Engineer: What makes this site hard to bind? The target is an acyl dehydratase from Stappia sp., and the binder is a nanobody. Its sequence is: MTKPGTDWTPLGETRLDTGFARVSQFARALGQEERNAVPATFAATILSDPALTGPVLALAQARGAAVVHQAQEFRYHRDLKPDMRYEVKLEWLQEPGREDRVAVRGLVRDETGDLLQEFRADIVFFENRGTHDGTGAQG
The nanobody we start from is: QVQLVESGGGLVQPGGSLRLSCAASRSISDFFVVGWYRQAPGKERESVASHIINGLTAYADSVKGRFTISRDNAKNTVYLQMNSLKPEDTAVYYCTTIDLRSLRRSWGQGTQVTVSS

The two are predicted to dock like this:
Amino acid sequence: MTKPGTDWTPLGETRLDTGFARVSQFARALGQEERNAVPATFAATILSDPALTGPVLALAQARGAAVVHQAQEFRYHRDLKPDMRYEVKLEWLQEPGREDRVAVRGLVRDETGDLLQEFRADIVFFENRGTHDGTGAQG
Amino acid sequence: QVQLVESGGGLVQPGGSLRLSCAASRSISDFFVVGWYRQAPGKERESVASHIINGLTAYADSVKGRFTISRDNAKNTVYLQMNSLKPEDTAVYYCTTIDLRSLRRSWGQGTQVTVSS
């Protein structure tokens, strides 16, 4: 079992609520009218969701590190409809040999399981240089 | 390095319950994620349940409401309580961890769960 077929670890779930109040708040922050369709970038609000930020901050605190959101990528397969509550699955990727960074992705699906949108966020940890003391190094 | 040893698997009738245990050779508090995966014959390995260091849990849709992941830090043990078992839950169940510092994943050897009348 040394080579599993998946790289991604489930972190949790959240919801992306496209109700009027949520969409209106987002649209006003962008200087846009909120009476139309859900803005194309609305799923980006997940990047500040505690279901995602909580695990990332907990990891950073445990390592004594600062967090930098290095990059993000969104893929749009279908538009989001207003007045929906989409389930969002959050997943984590650590690549071998990269202890200073992780990726988080979100998968937004409708009720039938169709993938509507997905994103990936690349996060880098900057550790304090003085935390390594060099005695009795562990492998 | 961490050694993970699963136990509690076996044969059970549909509707029955089992509790899987995973004993870790290190403190469970040293892990960012502890969790369970399973692999049924002819299928890809899939995540079943995860417990994150901040207390959050995640479950596969197929097991929500029936399975519960928990941990006992004093015993360095992760549990999977499996209720209302179905034949499709038949699989080898693997304990897994992600180390908090190295972010490396470790796996147990697996324990067989068979749900059959």

Analyst: The site mixes two kinds of surface. The target's Leu11, Pro55, Ala58, Leu59 and Trp92 form a greasy patch that rewards well-fitted nonpolar side chains. Around it sit charged residues, Glu13, Glu87, Lys89, Arg63 and Glu99, which need partners of opposite charge. In the starting model, the binder's Phe32, Ile52 and Leu100 serve the greasy part, while its Asp61 pairs with the target's Lys89 and its Lys64 with Glu13 and Glu87. Residues are numbered sequentially along each chain. Every structure and every effect on binding here is a model's computed estimate, plausible perhaps, but not a measurement.

Engineer: Take the first mutant, V33L with L100A. How does it bind compared with the starting design?

Analyst: It is predicted to bind more tightly, so it becomes the reference. Binder residue 33 packs on the target's Thr9 before and after, now with a larger side chain. At 100, leucine's packing on the target's Leu59 and Ala62 disappears, but the backbone there gains a hydrogen bond to Arg63. The fuller side chain at 33 may help, but the two substitutions came together, so neither can take the credit.

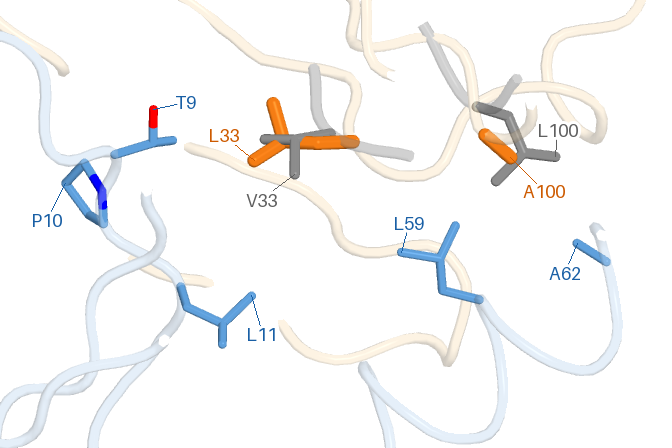
Close-up of V33L and L100A, old side chains gray and new ones orange, with the target's Thr9, Leu11, Leu59 and Ala62 among the residues in blue. Each close-up shows one of several predicted models, with close polar atoms joined by dashes; the text counts only contacts that most of the models share.

Engineer: Next, I53L with R105K. Is this mutant likely to hurt the interaction?

Analyst: Yes, badly, according to the prediction, and the reference stands. In the reference, the binder's Ile53 packs on the target's Ala58 and its Arg105 hydrogen-bonds to Thr9. The mutant's placement is too uncertain to read new contacts from. Both swaps are conservative, in greasiness at 53 and in charge at 105, so the loss may reflect a demand for exact shape.

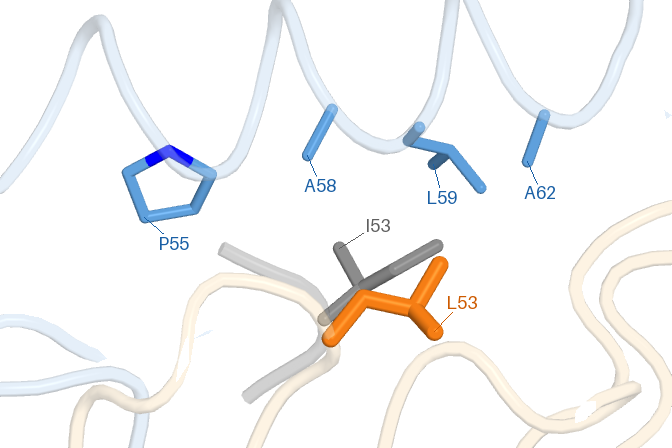
Close-up of I53L with the target's Pro55, Ala58, Leu59 and Ala62.

Engineer: Does I52P leave binding intact?

Analyst: No, it is predicted to impair binding, though not drastically, and it is not carried forward. Pro52 still packs on the target's Leu11 and Pro55, as Ile52 does. The changes are around it: the binder's Ser50 gains a hydrogen bond to the backbone of Pro10, but Asn54 and Leu56 no longer pack on Pro55, and residue 100 loses its backbone hydrogen bond to Arg63. Proline's rigidity may be disturbing the neighbors.

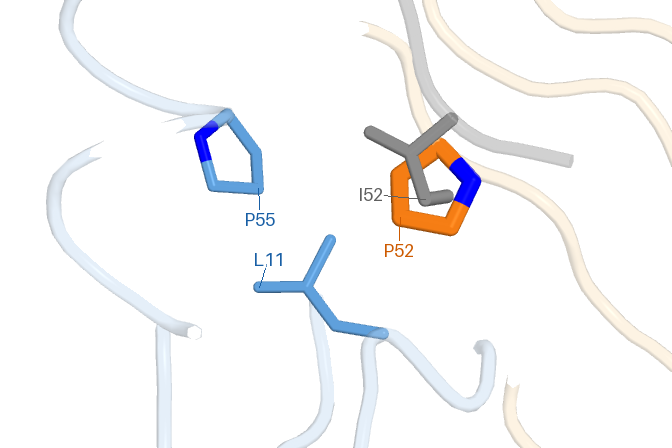
Close-up of I52P with the target's Leu11 and Pro55.

Engineer: Tell me plainly whether L56G helps or harms.

Analyst: Harms, and by a wide margin in the prediction; the reference is unchanged. Leu56 packs on the target's Ala51 and Pro55. Glycine has no side chain to fill that space, which probably accounts for much of the loss, although the model offers no dependable pose for the mutant.

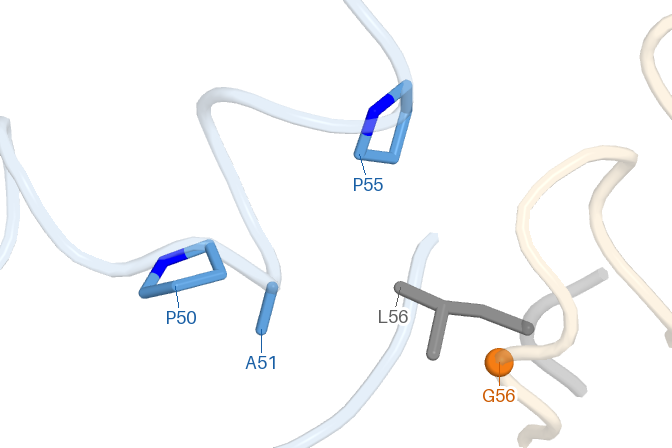
Close-up of L56G with the target's Pro50, Ala51 and Pro55.

Engineer: How does the L33T, I52L mutant compare with the reference?

Analyst: It is predicted to bind far more weakly, so the reference stays. Leu33 packs on the target's Thr9, and Ile52 on Leu11 and Pro55. Threonine is smaller and more polar than leucine, a likely handicap at 33. Leucine at 52 is as greasy as isoleucine but shaped differently. With no reliable pose, their shares can't be separated.

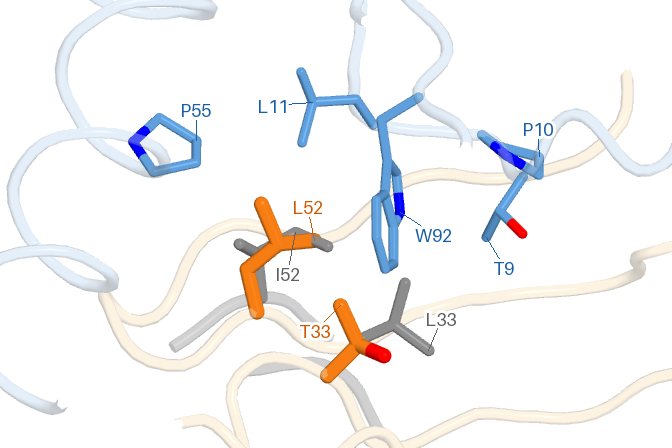
Close-up of L33T and I52L with the target's Thr9, Leu11, Pro55 and Trp92 among the residues drawn.

Engineer: Is N54D with R101N likely to hurt the interaction?

Analyst: Yes, the prediction is a severe loss, and the mutant is dropped. Asn54 packs on the target's Gly54 and Pro55, while Arg101 uses its backbone to hydrogen-bond to Arg63. Aspartate brings a negative charge to a spot where those contacts offer it no partner, which may contribute. What the new residues do is unclear, because the complex is not confidently placed.

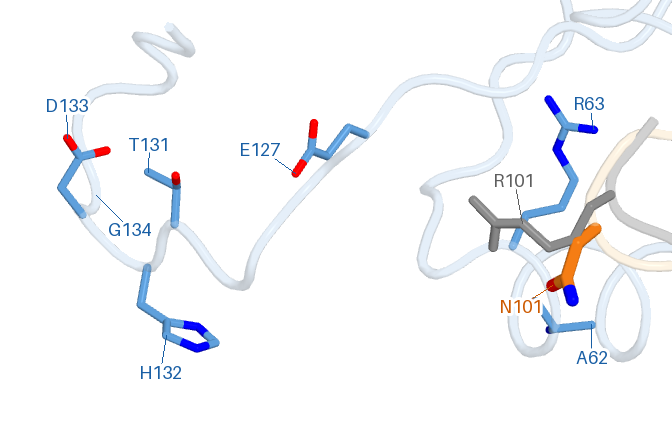
Close-up of R101N with the target's Ala62, Arg63, Glu127 and His132 among the residues drawn.

Engineer: Does I52M with S102R leave binding intact?

Analyst: No, binding is predicted to be heavily impaired, and we keep the reference. Ile52 packs on the target's Leu11 and Pro55; Ser102 only grazes Arg63 and Glu99. An arginine at 102 could be repelled by the first and attracted by the second, so charge alone doesn't explain the result, and the model gives no trustworthy new contacts.

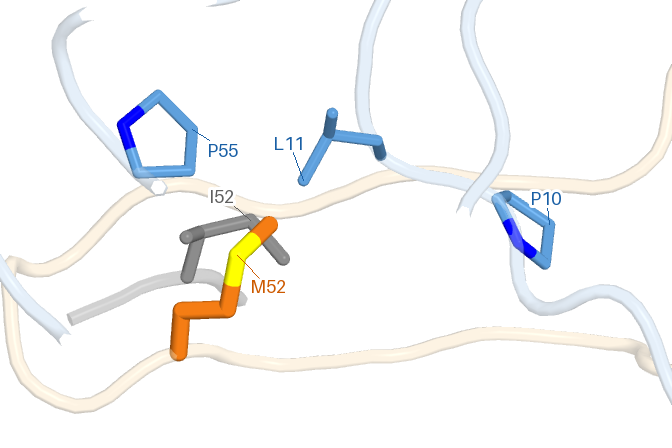
Close-up of I52M with the target's Pro10, Leu11 and Pro55.

Engineer: Tell me plainly whether I53V with R105Q helps or harms.

Analyst: Harms, with a large predicted drop, so nothing is carried forward. Valine is slightly smaller than the Ile53 that packs on the target's Ala58, and glutamine lacks the charge of Arg105, which hydrogen-bonds to Thr9. Either loss could matter. The pose is too doubtful to show which.

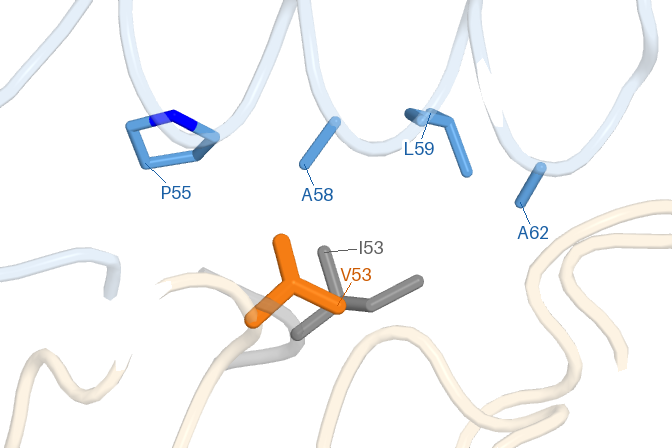
Close-up of I53V with the target's Pro55, Ala58, Leu59 and Ala62.

Engineer: How does the L103R, R104A mutant bind compared with the reference?

Analyst: Much more weakly, by the prediction, and the reference holds. Leu103 packs on the target's Leu59, Gln94 and Glu99, and Arg104 forms a salt bridge with Glu99. The mutant puts a charge where a greasy side chain was packing and removes the charge that was paired, a plausible double cost. No new contacts can be trusted.

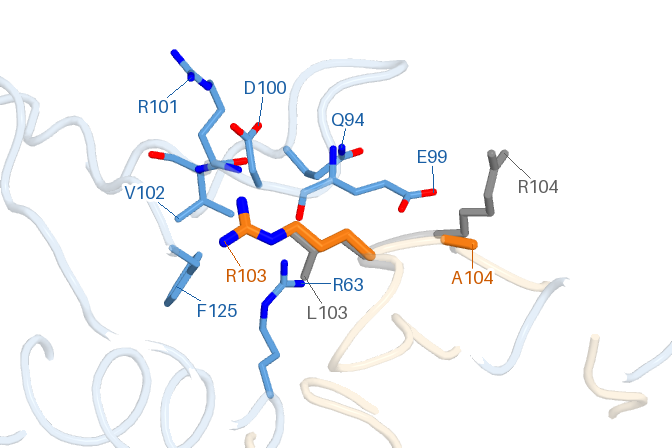
Close-up of L103R and R104A, laid onto the earlier design's pose, with the target's Arg63, Gln94 and Glu99 among the residues drawn.

Engineer: Is T57P likely to hurt the interaction?

Analyst: Yes, very much so in the prediction, and it is not adopted. That is hard to explain from contacts, since Thr57 makes only a slight one, with the target's Gly12. Proline restricts the backbone, so the harm may come through the loop's shape, but the uncertain pose can't confirm it.

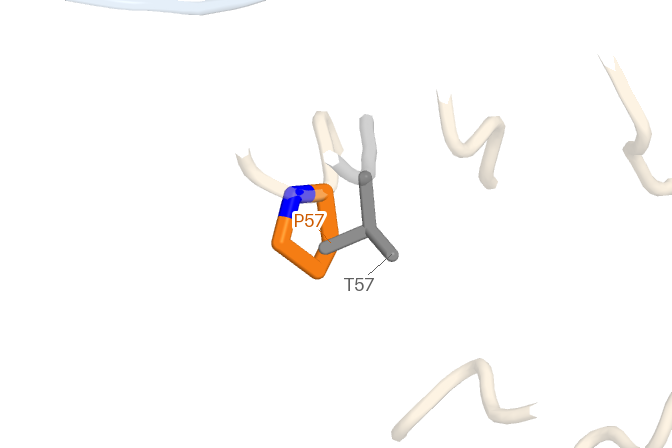
Close-up of T57P, with no target residue near enough to be drawn.

Engineer: Does S102V with L103V leave binding intact?

Analyst: No, a large loss is predicted, and the reference remains. Ser102 lies at the edge of contact with the target's Arg63 and Glu99, while Leu103 packs on Leu59, Gln94 and Glu99. Valine at 103 is still greasy but shorter, so it may reach less well. The two effects can't be told apart.

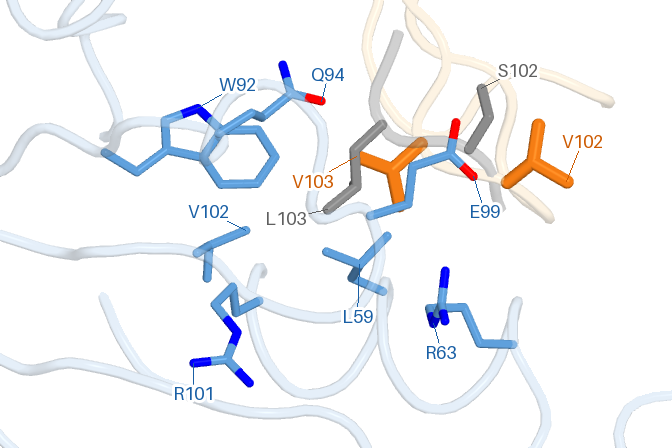
Close-up of S102V and L103V with the target's Leu59, Arg63, Trp92 and Glu99 among the residues drawn.

Engineer: Tell me plainly whether I53T with T57N helps or harms.

Analyst: Harms, again by a wide predicted margin, and the reference is kept. Threonine replaces the greasy Ile53, which packs on the target's Ala58, with something more polar, a likely part of the problem. Residue 57 has only its faint touch on Gly12 to lose. The mutant itself has no well-defined placement.

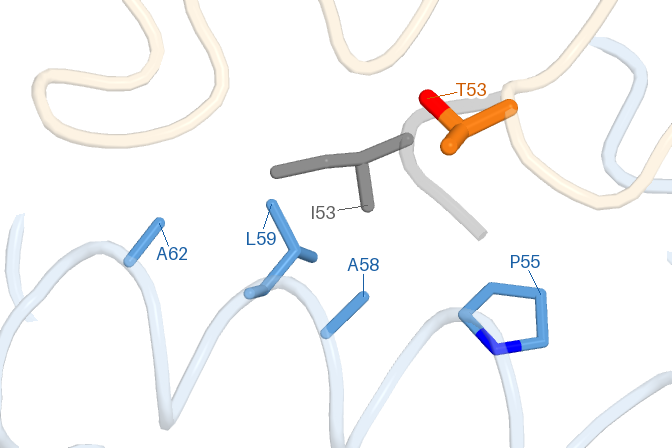
Close-up of I53T with the target's Pro55, Ala58, Leu59 and Ala62.

Engineer: Now I52P and T57P together. How does this mutant compare with the reference?

Analyst: It is predicted to bind more tightly, and it becomes the new reference. The whole pose shifts. Pro52 packs on the target's Leu11, Gly12 and Pro55, Leu33 now packs on Leu11 and Trp92, and Ser50 packs on Pro10. The price is packing on Pro55 by Asn54 and Leu56, and the backbone hydrogen bond from residue 100 to Arg63. Each proline alone was predicted to harm, so the gain belongs to the pair; perhaps together they favor a loop shape that neither reaches alone.

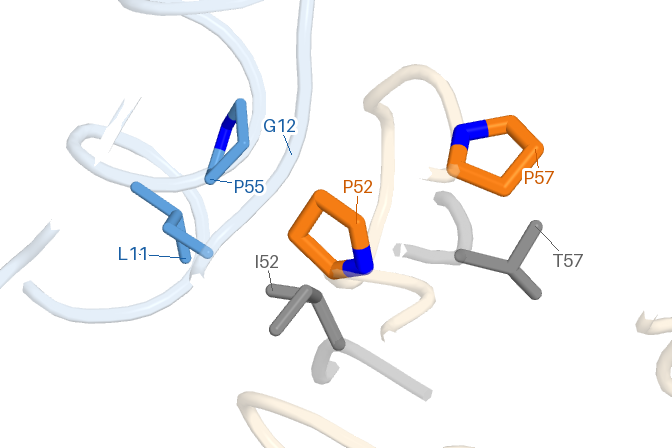
Close-up of I52P and T57P with the target's Leu11, Gly12 and Pro55.

Engineer: Is L33I with N54Y likely to hurt the interaction?

Analyst: Yes, a large loss is predicted, so the double-proline reference stays. Oddly, both altered positions keep their contacts: residue 33 on the target's Leu11 and Trp92, residue 54 on Gly54. The losses are next door, where Pro52 lets go of Pro55 and Leu56 of Ala51. Tyrosine's bulk may be displacing them, though the isoleucine could share the blame.

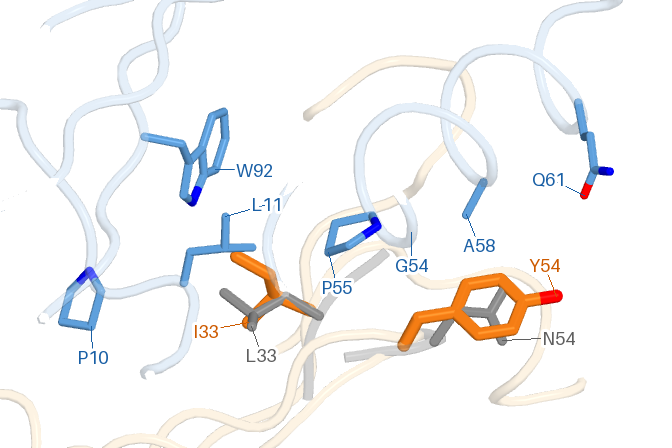
Close-up of L33I and N54Y with the target's Leu11, Gly54, Pro55 and Trp92 among the residues drawn.

Engineer: Does L56S leave binding intact?

Analyst: No, the prediction is a heavy loss, and the substitution is rejected. In this reference, Leu56 packs on the target's Ala51 and shares a backbone-to-backbone hydrogen bond with Glu13. Serine is smaller and polar, so it probably serves the packing poorly. Whether the backbone bond survives can't be judged without a firm pose.

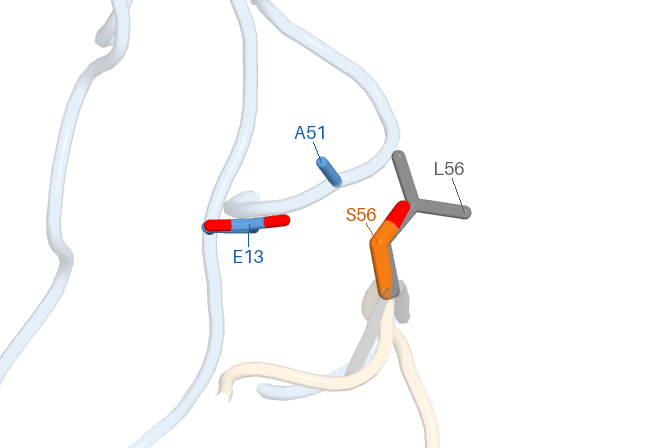
Close-up of L56S, laid onto the earlier design's pose, with the target's Glu13 and Ala51.

Engineer: Tell me plainly whether A100L helps or harms.

Analyst: Helps, by the prediction, and it becomes the reference. Ala100 hardly reaches the target; Leu100 packs on Ala58, Leu59 and Ala62, and its backbone hydrogen-bonds to Arg63. The binder's Trp107 also gains packing on Met1, while Leu33 loses Trp92 and Leu103 loses Leu59. The larger greasy side chain likely more than repays those losses. This restores the starting design's residue, now beside the two prolines.

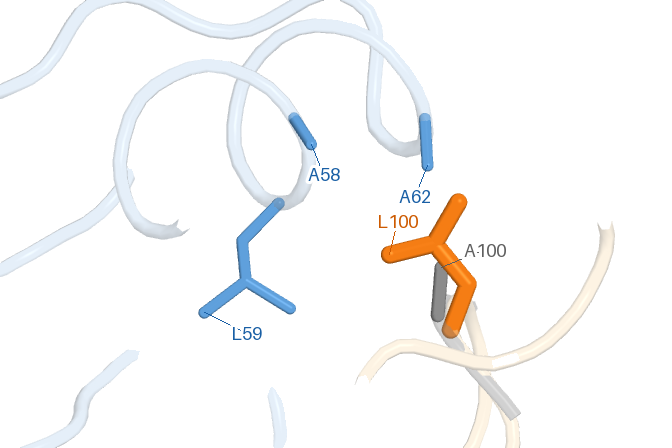
Close-up of A100L with the target's Ala58, Leu59 and Ala62.

Engineer: Which design is best overall, and how does it differ from the start?

Analyst: This last one, predicted to bind far better than the starting design. It differs by V33L, I52P and T57P, and its sequence is: QVQLVESGGGLVQPGGSLRLSCAASRSISDFFLVGWYRQAPGKERESVASHPINGLPAYADSVKGRFTISRDNAKNTVYLQMNSLKPEDTAVYYCTTIDLRSLRRSWGQGTQVTVSS

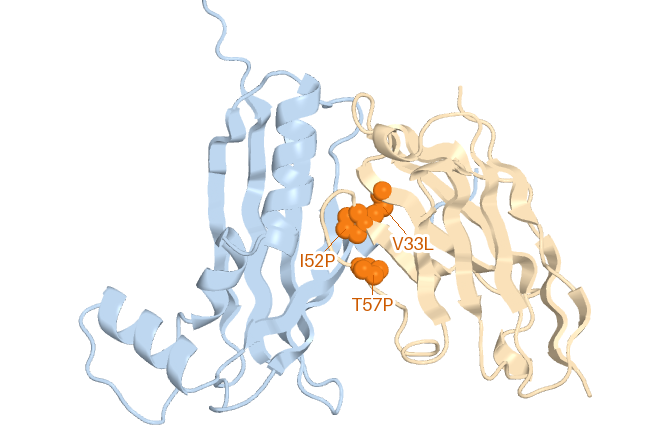
The whole final complex, target pale blue and binder pale orange, with the side chains that differ from the start as orange spheres.

Engineer: So what does this target want from a binder?

Analyst: Above all, the predictions favor nonpolar side chains of the right size over the greasy patch. The clearest cases are leucine at 56, where glycine and serine each fail alone, and leucine at 100, which beats alanine once both prolines are present. Leucine at 33 and isoleucine at 53 also look preferred, but every test there had a companion substitution. Phe32 packs on Leu11, Pro55, Leu59 and Trp92 and was never varied.

Proline at 52 and 57 is favored only as a pair; avoid either one alone. At 54, keep the compact, uncharged asparagine, since aspartate and tyrosine both appear in losing pairs. From 101 to 105, the predictions favor leaving the starting residues alone, especially greasy Leu103 and positively charged Arg104, though no single substitution isolates any of them. At the charged edge, keep Asp61 facing the target's Lys89 and Lys64 facing Glu87; those pairings make chemical sense but remain untested here.